The target is a PilN family protein from Salmonella, or possibly one domain of it. Its binding site combines a helix, a pair of strands and the loop that joins helix to strand.

Target sequence: MKLLLTAENGRTTALAANIPQLQQRQRQQQARLQRQAQRELTQAWQSILTDLANLLPEQAWLTSLNYQQETLELEGLARTFDALLTLETSLRHYVSFPLNRTGATRQDAQGRWQFHYQLTRSAARERAL

Starting design, a 63-residue minibinder: QNFSIDFDNLKKTFEEAKELGLLEGVFAIIKKSRKDYSKKVIKKAVELFGEEMPELVEEFESQ

A model of the two together, with the target as the first chain:
């Protein structure tokens, strides 16, 4: 009984001594997975921003881009009404973040059209990402 | 998961884009701006970040 208790305590002590190494290995794996997930998210947003840039006609540009609560809000100006209509049509067909809602559209003192668009992430496109 | 880019505040916009890893995407949007607006914005970006993103210098010189 004395030798058996000593051997059992020795095995328990050896297992306890290895817990810090196992915890560090698990932390390193979690960090690698988190970095990979962050890189994939960044790559997805780079693609979305590039797509939006390609959807902008020559006479329209953004002044603000805000993402929160699964909604992408775009604010900007269009020099001509035709540019505004082209942009709106393109955004309605954008697969990743289709146009969901348009805000008030106003002309400024220089004749430029101010726009406010809300885009909502598409469930079908989100799975592809 | 939330982020915001204000293209009227160039220093903040490019600093945030750099931290988010989105400089190329943000620059792509700015390059599509109206020529007089984009020249002013690109010139400012070159002043602030030209050493970190040589593409900005090349774009400014091509305009």

The complexes here are modelled, and every binding outcome is a prediction drawn from them. Each candidate is built on the reference, the best design so far. Edits always refer to the binder.

Problem: Do N2Q and I5K favour or disfavour binding? Binder Asn2 rests on target Gln68, while Ile5, in the binder's strand, makes a backbone hydrogen bond with target Leu65.

Solution: They strongly disfavour predicted binding, and no reliable pose emerges. Lysine could make the same backbone bond, but it lacks the branched, hydrophobic side chain that may steady the strand. The two edits' effects cannot be separated.

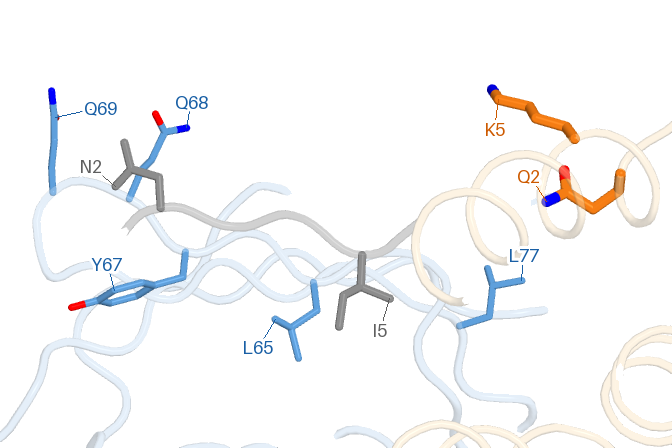
N2Q and I5K overlaid on the reference pose near target Leu65, Tyr67 and Gln68, with old side chains gray, new ones orange and target residues blue. Here and below, any dashes link polar atoms that lie close in one sampled model; some don't hold up in repeat predictions, and the text doesn't count them.

Problem: Do F7W and V26E compromise binding? Binder Phe7 lies against target Leu62, Thr63 and Ser64, with a backbone hydrogen bond to Thr63. Binder Val26 grazes target Leu49.

Solution: Yes, severely in the prediction, which finds no convincing placement. Tryptophan may be too large for this spot, and glutamate brings a charge beside a hydrophobic leucine.

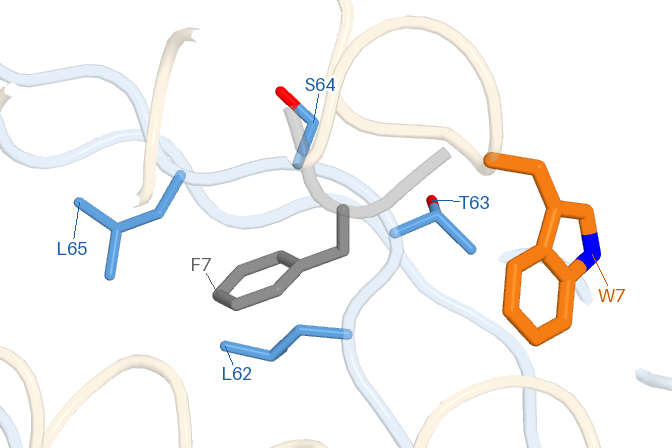
F7W overlaid on the reference pose beside target Leu62, Thr63, Ser64 and Leu65.

Problem: Do D6T and F7S weaken binding? Binder Asp6 lightly touches target Thr63 and Ser64, next to where Phe7 packs.

Solution: Yes, predicted binding is weaker. Thr6 keeps the light contacts. Ser7 retains the backbone bond to target Thr63 but loses the ring's packing. Binder Ile5 now packs against target Leu65, and binder Leu22 against target Thr42, yet this apparently does not compensate.

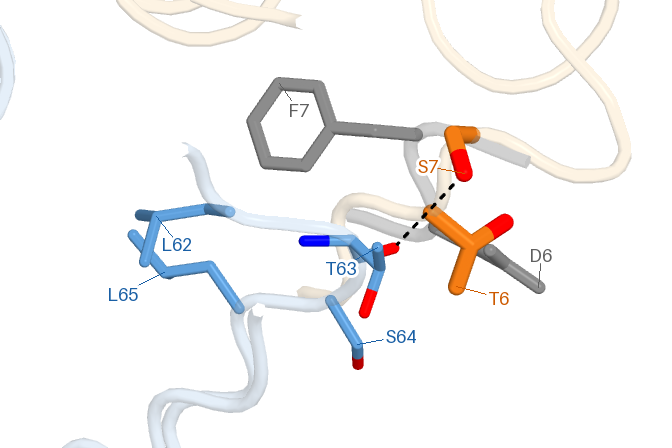
F7S and D6T beside target Leu62, Thr63, Ser64 and Leu65.

Problem: Would G21Q and G25D be a gain or a loss? Both binder glycines hydrogen-bond through their backbones to target Gln46.

Solution: A large predicted loss, with no dependable pose. Having no side chain, glycine lets a backbone come very close to its partner. Adding side chains here plausibly crowds the target helix.

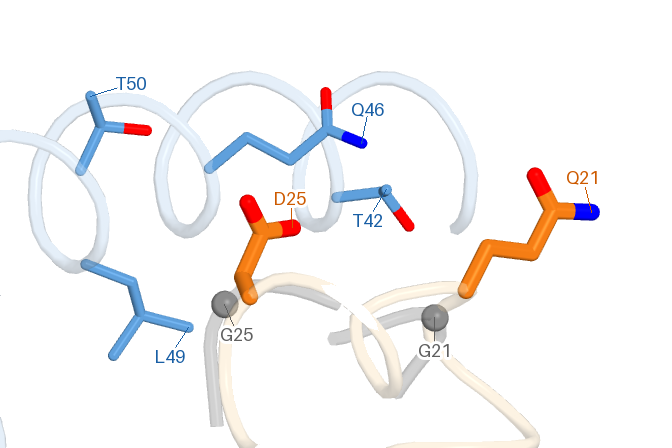
G25D and G21Q near target Thr42, Gln46, Leu49 and Thr50.

Problem: Do L20F and L22K favour or disfavour binding? Binder Leu20 brushes target Thr42, and binder Leu22 nestles against target Trp45, Gln46 and Leu49.

Solution: They heavily disfavour it in the model, and the binder's position becomes uncertain. Lysine would carry a charge into a largely hydrophobic patch, though the bulkier Phe20 may contribute too.

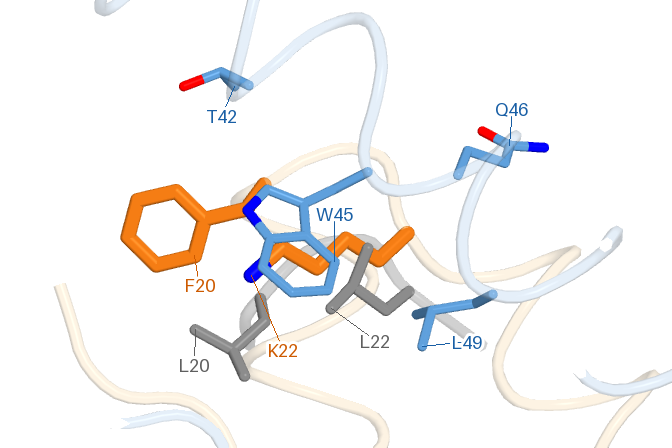
L22K and L20F near target Thr42, Trp45, Gln46 and Leu49.

Problem: Do L20K and K32Q compromise binding? Binder Leu20 has only that slight contact with target Thr42, and binder Lys32 leans on target Ala53.

Solution: No, the candidate roughly matches the reference in predicted binding, and the reference stays. Both contacts persist. Position 20 seems peripheral enough to accept a charge, and glutamine's carbon stem can lie on alanine much as lysine's does.

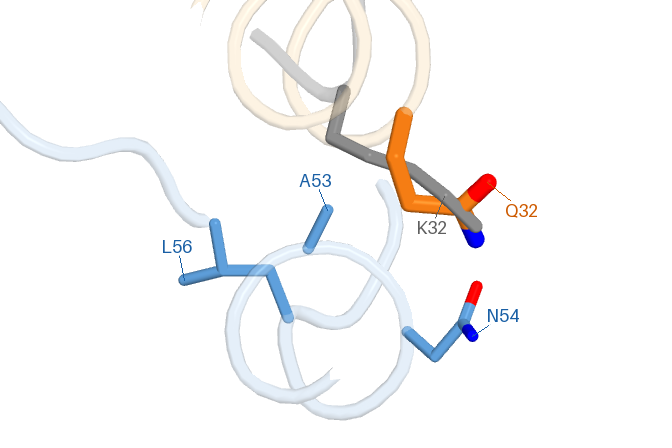
K32Q beside target Ala53, Asn54 and Leu56.

Problem: Do Q1I and G25H weaken binding? Binder Gln1 skims target Leu41 and Tyr67, and binder Gly25 offers its backbone to target Gln46.

Solution: Yes, modelled binding drops. Ile1 touches the same residues as lightly as before. His25 packs against target Gln46 and Leu49, and binder Lys32 gains a hydrogen bond to the target's Ala53 backbone, but the backbone bond at position 25 disappears. Close approach may matter more here than added packing.

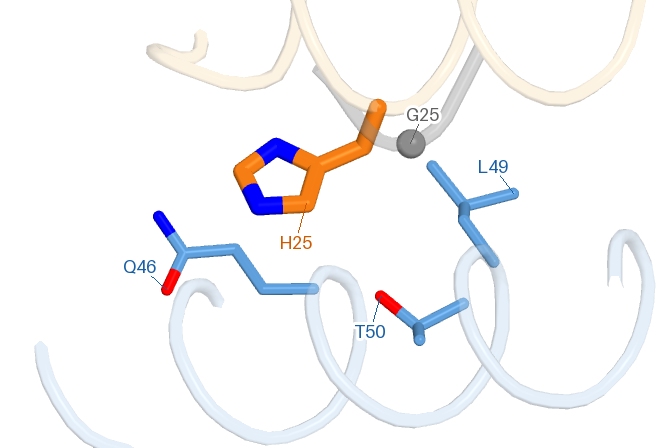
G25H beside target Gln46, Leu49 and Thr50.

Problem: Would L23E and V26R be a gain or a loss? In the binder's second helix, Leu23 just reaches target Gln46 and Val26 just reaches target Leu49.

Solution: A heavy predicted loss, leaving no trustworthy pose. Such faint contacts explain little. Both candidates with a charge at position 26 fare badly, so these hydrophobic residues may help hold the helix in place.

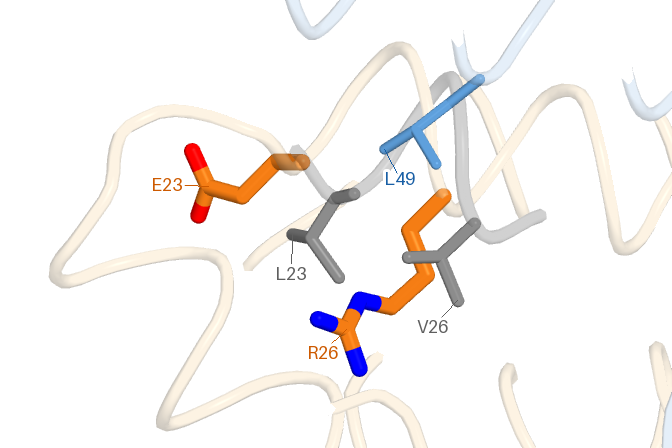
V26R and L23E near target Leu49.

Problem: Do I5V and L22E favour or disfavour binding? Binder Ile5 pairs with the backbone of target Leu65, and binder Leu22 covers target Trp45, Gln46 and Leu49.

Solution: They sharply disfavour predicted binding, and the complex has no settled arrangement. Valine is a mild change, so glutamate is the likelier culprit. Like lysine, it would pay a price for shedding water against this hydrophobic patch.

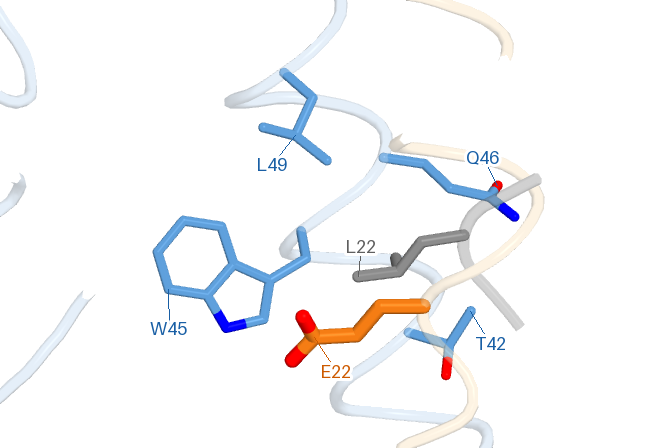
L22E beside target Thr42, Trp45, Gln46 and Leu49.

Problem: Do I5K and K35E compromise binding? Binder Ile5 bonds to target Leu65, while Lys35, in a binder loop, glances off target Glu58.

Solution: Yes, the prediction is far poorer and gives no reliable pose. I5K has now fared badly with two different partners, which raises suspicion about it. However, Glu35 could also repel target Glu58.

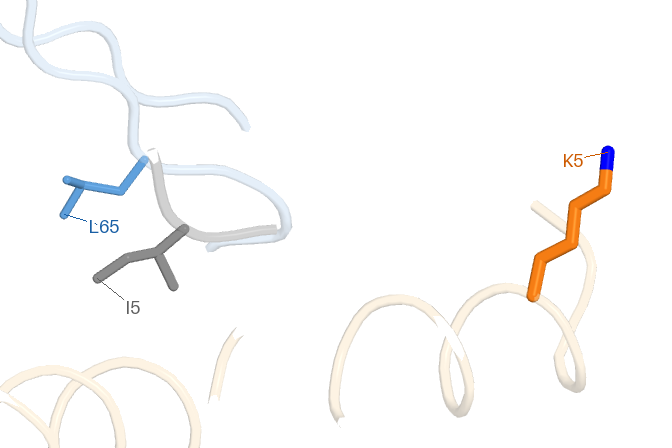
I5K overlaid on the reference pose beside target Leu65.

Problem: Do F3H and A28P weaken binding? Binder Phe3 packs against target Trp45, Leu65 and Tyr67 and shares a backbone hydrogen bond with Tyr67. Binder Ala28 sits at the fringe of target Ala53.

Solution: Yes, greatly in the model, which cannot place the binder with confidence. Histidine is a smaller, more polar ring for a hydrophobic cluster, and proline tends to disrupt a helix. Either could be enough.

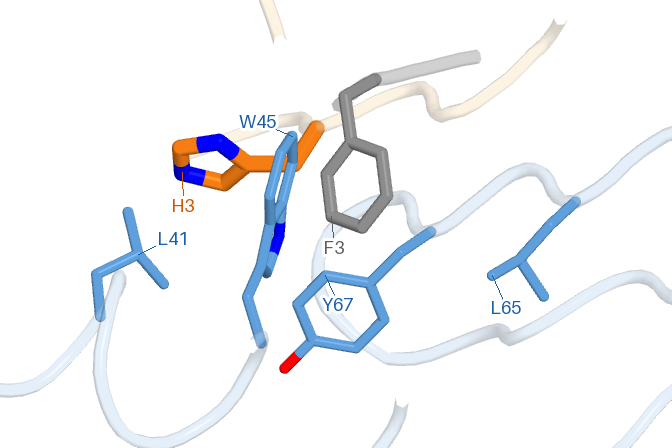
F3H among target Leu41, Trp45, Leu65 and Tyr67.

Problem: Would I5T and A28E be a gain or a loss? Binder Ile5 pairs with target Leu65, and binder Ala28 makes slight contact with target Ala53.

Solution: A large predicted loss, again without a credible pose. Threonine suits strands but is smaller and more polar than isoleucine, and glutamate may not fit where alanine does.

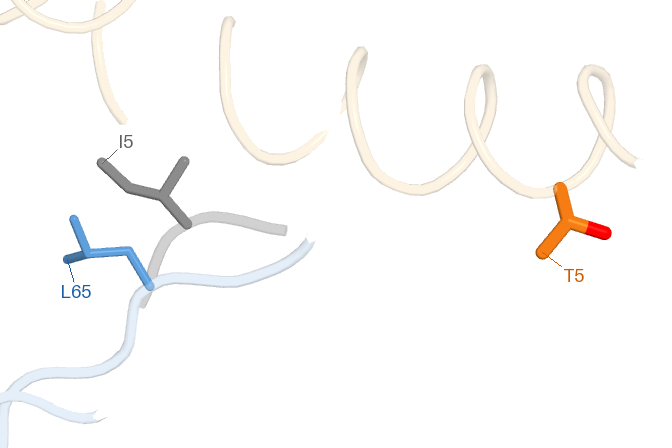
I5T overlaid on the reference pose beside target Leu65.

Problem: Do N2H and S33G favour or disfavour binding? Binder Asn2 rests on target Gln68, and binder Ser33 on target Trp61.

Solution: They favour predicted binding, and this candidate becomes the reference. His2 brushes target Asn66, Tyr67 and Gln68, while Gly33 lightly touches target Glu58, Ala60 and Trp61. Binder Lys32 gains a hydrogen bond to the backbone of target Leu56. The helix end may settle more comfortably, but the credit cannot be assigned to either edit.

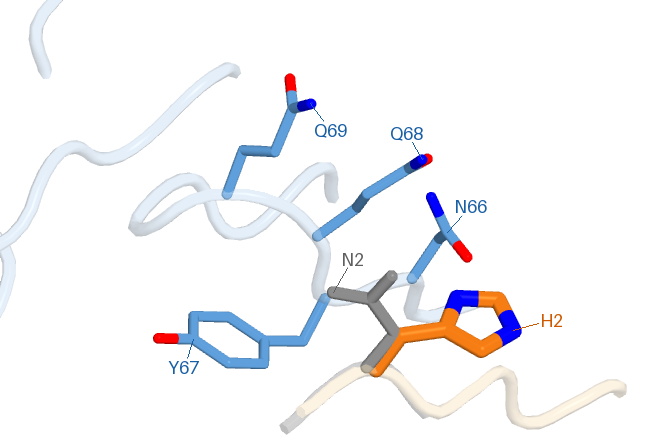
N2H beside target Asn66, Tyr67, Gln68 and Gln69.

Problem: Do E16K and D36L compromise binding? Neither Glu16, in the binder's first helix, nor Asp36, in a binder loop, has a lasting contact with the target.

Solution: No, they are a predicted improvement and both carry forward. Leu36 now packs against target Trp61, while binder Arg34 stops doing so. Leucine suits that broad aromatic face, and may be a better occupant than arginine, which in the starting design lies near target Arg79 and Arg112. Lys16 makes no steady contact, though an indirect contribution remains possible.

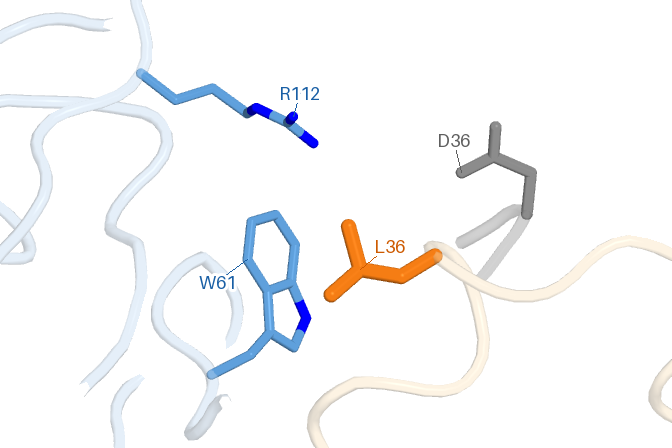
D36L near target Trp61 and Arg112, with the earlier binder overlaid on the candidate's pose.

Problem: Do G33S and K44E weaken binding? Binder Gly33 grazes target Trp61, and Lys44, in the binder's third helix, has no regular target contact.

Solution: No, predicted binding looks unaffected, and the reference is kept. Ser33 touches Trp61 just as lightly, and Glu44 stays off the interface. With Leu36 present, either small residue seems acceptable at position 33.

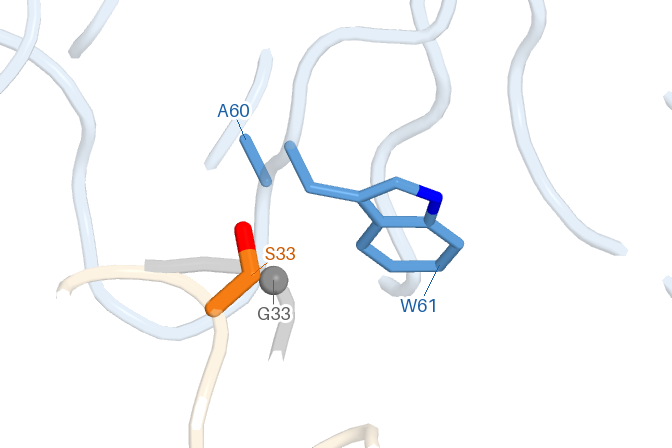
G33S beside target Ala60 and Trp61.

Problem: Would K44E and L56E be a gain or a loss? Neither binder Lys44 nor binder Leu56, in the fourth helix, steadily touches the target.

Solution: A predicted gain, and both edits enter the reference. Neither glutamate makes a lasting target contact, so the contacts do not explain it. K44E brings no gain alongside G33S, which hints at L56E or the combination, perhaps acting through the binder's fold or overall charge.

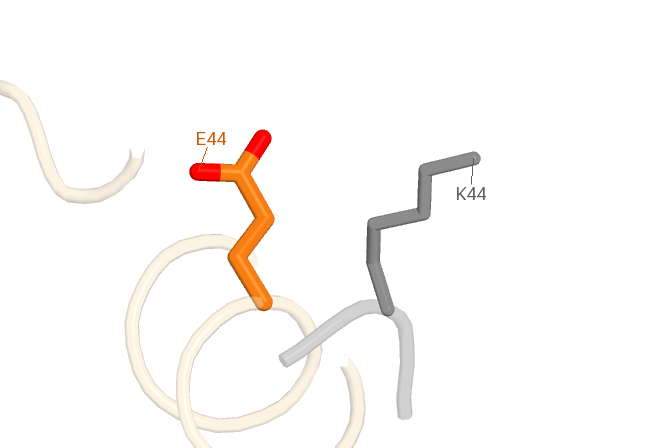
K44E, with no target residue close enough to be drawn.

Problem: Do I5D and D8H favour or disfavour binding? Binder Ile5 holds its backbone bond to target Leu65, and binder Asp8 now only brushes target Thr63.

Solution: They strongly disfavour modelled binding. The pose shifts, and neither new residue keeps a steady contact. Binder His2 loses its packing on target Gln68, and binder Phe3 comes away from target Trp45 and Leu65. Aspartate is a poor strand former, so it may undo the pairing and pull its neighbours with it.

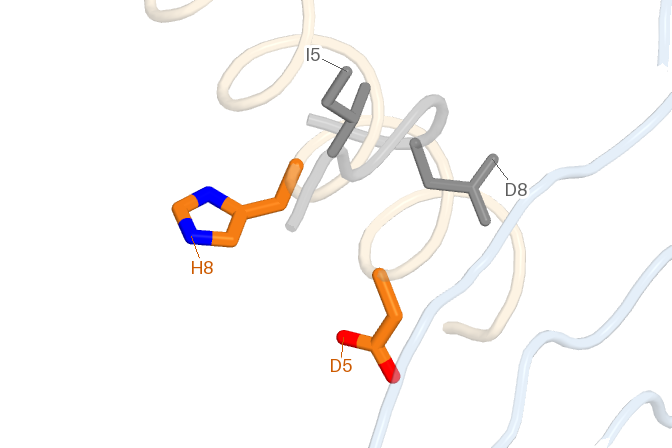
I5D and D8H, with the earlier binder overlaid on the candidate's pose and no target residue close enough to be drawn.

Problem: Do F3Y and L22I compromise binding? Binder Phe3 sits among target Trp45, Leu65 and Tyr67, and binder Leu22 now spans target Thr42, Trp45, Gln46 and Leu49.

Solution: Yes, they are predicted to compromise it badly. Tyr3 keeps Trp45, Tyr67 and the backbone bond but no longer packs against Leu65. Ile22 keeps Trp45 and Leu49 but gives up Thr42 and Gln46. An extra hydroxyl and a shifted branch are small changes, which suggests that exact shape matters at one or both positions.

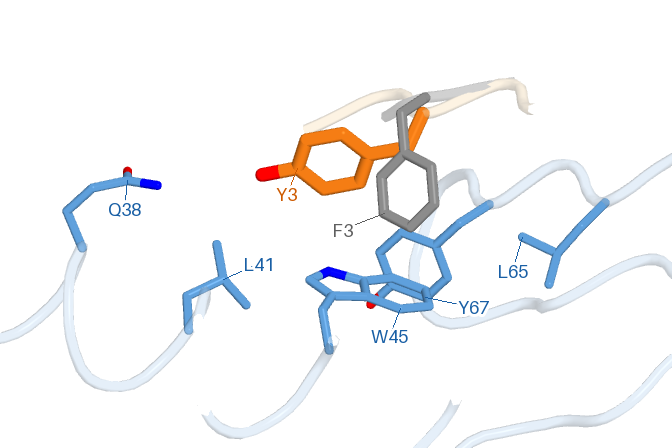
F3Y among target Leu41, Trp45, Leu65 and Tyr67.

Problem: Do H2R and I29Q weaken binding? Binder His2 packs against target Gln68 in the reference, and binder Ile29 against target Leu49, Ala53 and Leu62.

Solution: Yes, predicted binding is much weaker. Arg2 maintains its contact, but Gln29 merely grazes Ala53. Binder Lys32 also loses packing with target Leu56, as does binder Leu36 with target Ala60. A polar amide probably cannot replace isoleucine in this hydrophobic hollow, and the neighbouring contacts loosen as well.

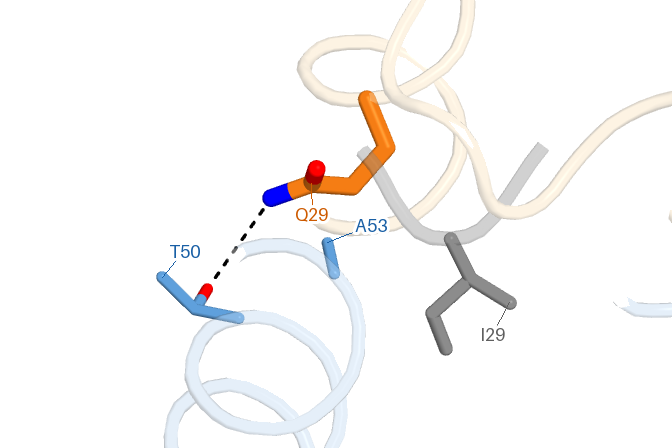
I29Q near target Thr50 and Ala53, with the earlier binder overlaid on the candidate's pose.

The best design overall carries N2H, E16K, S33G, D36L, K44E and L56E. Its predicted binding is far better than the starting design's, and its interface is modelled with confidence.

Final design: QHFSIDFDNLKKTFEKAKELGLLEGVFAIIKKGRKLYSKKVIKEAVELFGEEMPEEVEEFESQ

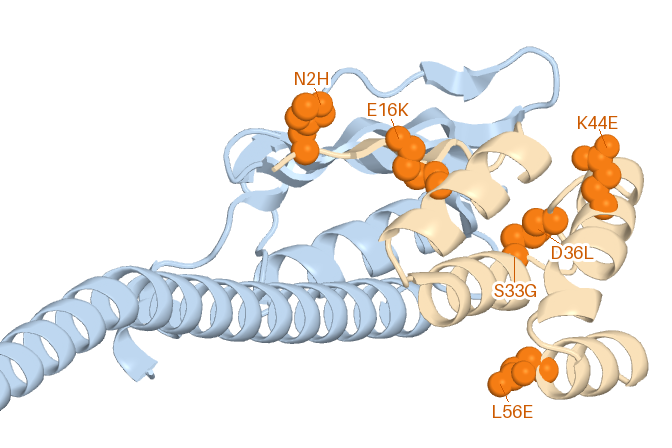
The whole final complex, with the target pale blue, the binder pale orange and the side chains that differ from the start as orange spheres.

So what does this target want? Since the edits come in pairs, single positions are read by inference, but the predictions favour a binder that pairs with the target's strand and covers the hydrophobic surface beside it. Binder Phe3, Ile5 and Phe7 make backbone hydrogen bonds with target Tyr67, Leu65 and Thr63, respectively. The models prefer phenylalanine at positions 3 and 7, and every candidate that replaces Ile5 fares much worse.

Along the target helix, the predictions favour binder Leu22 against target Trp45 and Leu49, and binder Ile29 against target Leu49, Ala53 and Leu62. They also favour keeping the binder's glycines at 21 and 25, leaving room for target Gln46. At the target loop, binder Lys32 bonds to the backbones of target Ala53 and Leu56. Binder Leu36 supplies a hydrophobic side chain against target Gln59, Ala60, Trp61 and Arg79, while binder Tyr37 rests on target Trp61 and bonds to the backbone of target Leu62.

Binder positions 20, 32 and 33 appear to tolerate some variation. The predictions argue against charged or polar side chains at 5, 22, 26 and 29, added bulk at the two glycines near Gln46, and proline within the contacting helix. Even look-alike replacements at 3 and 22 deserve caution.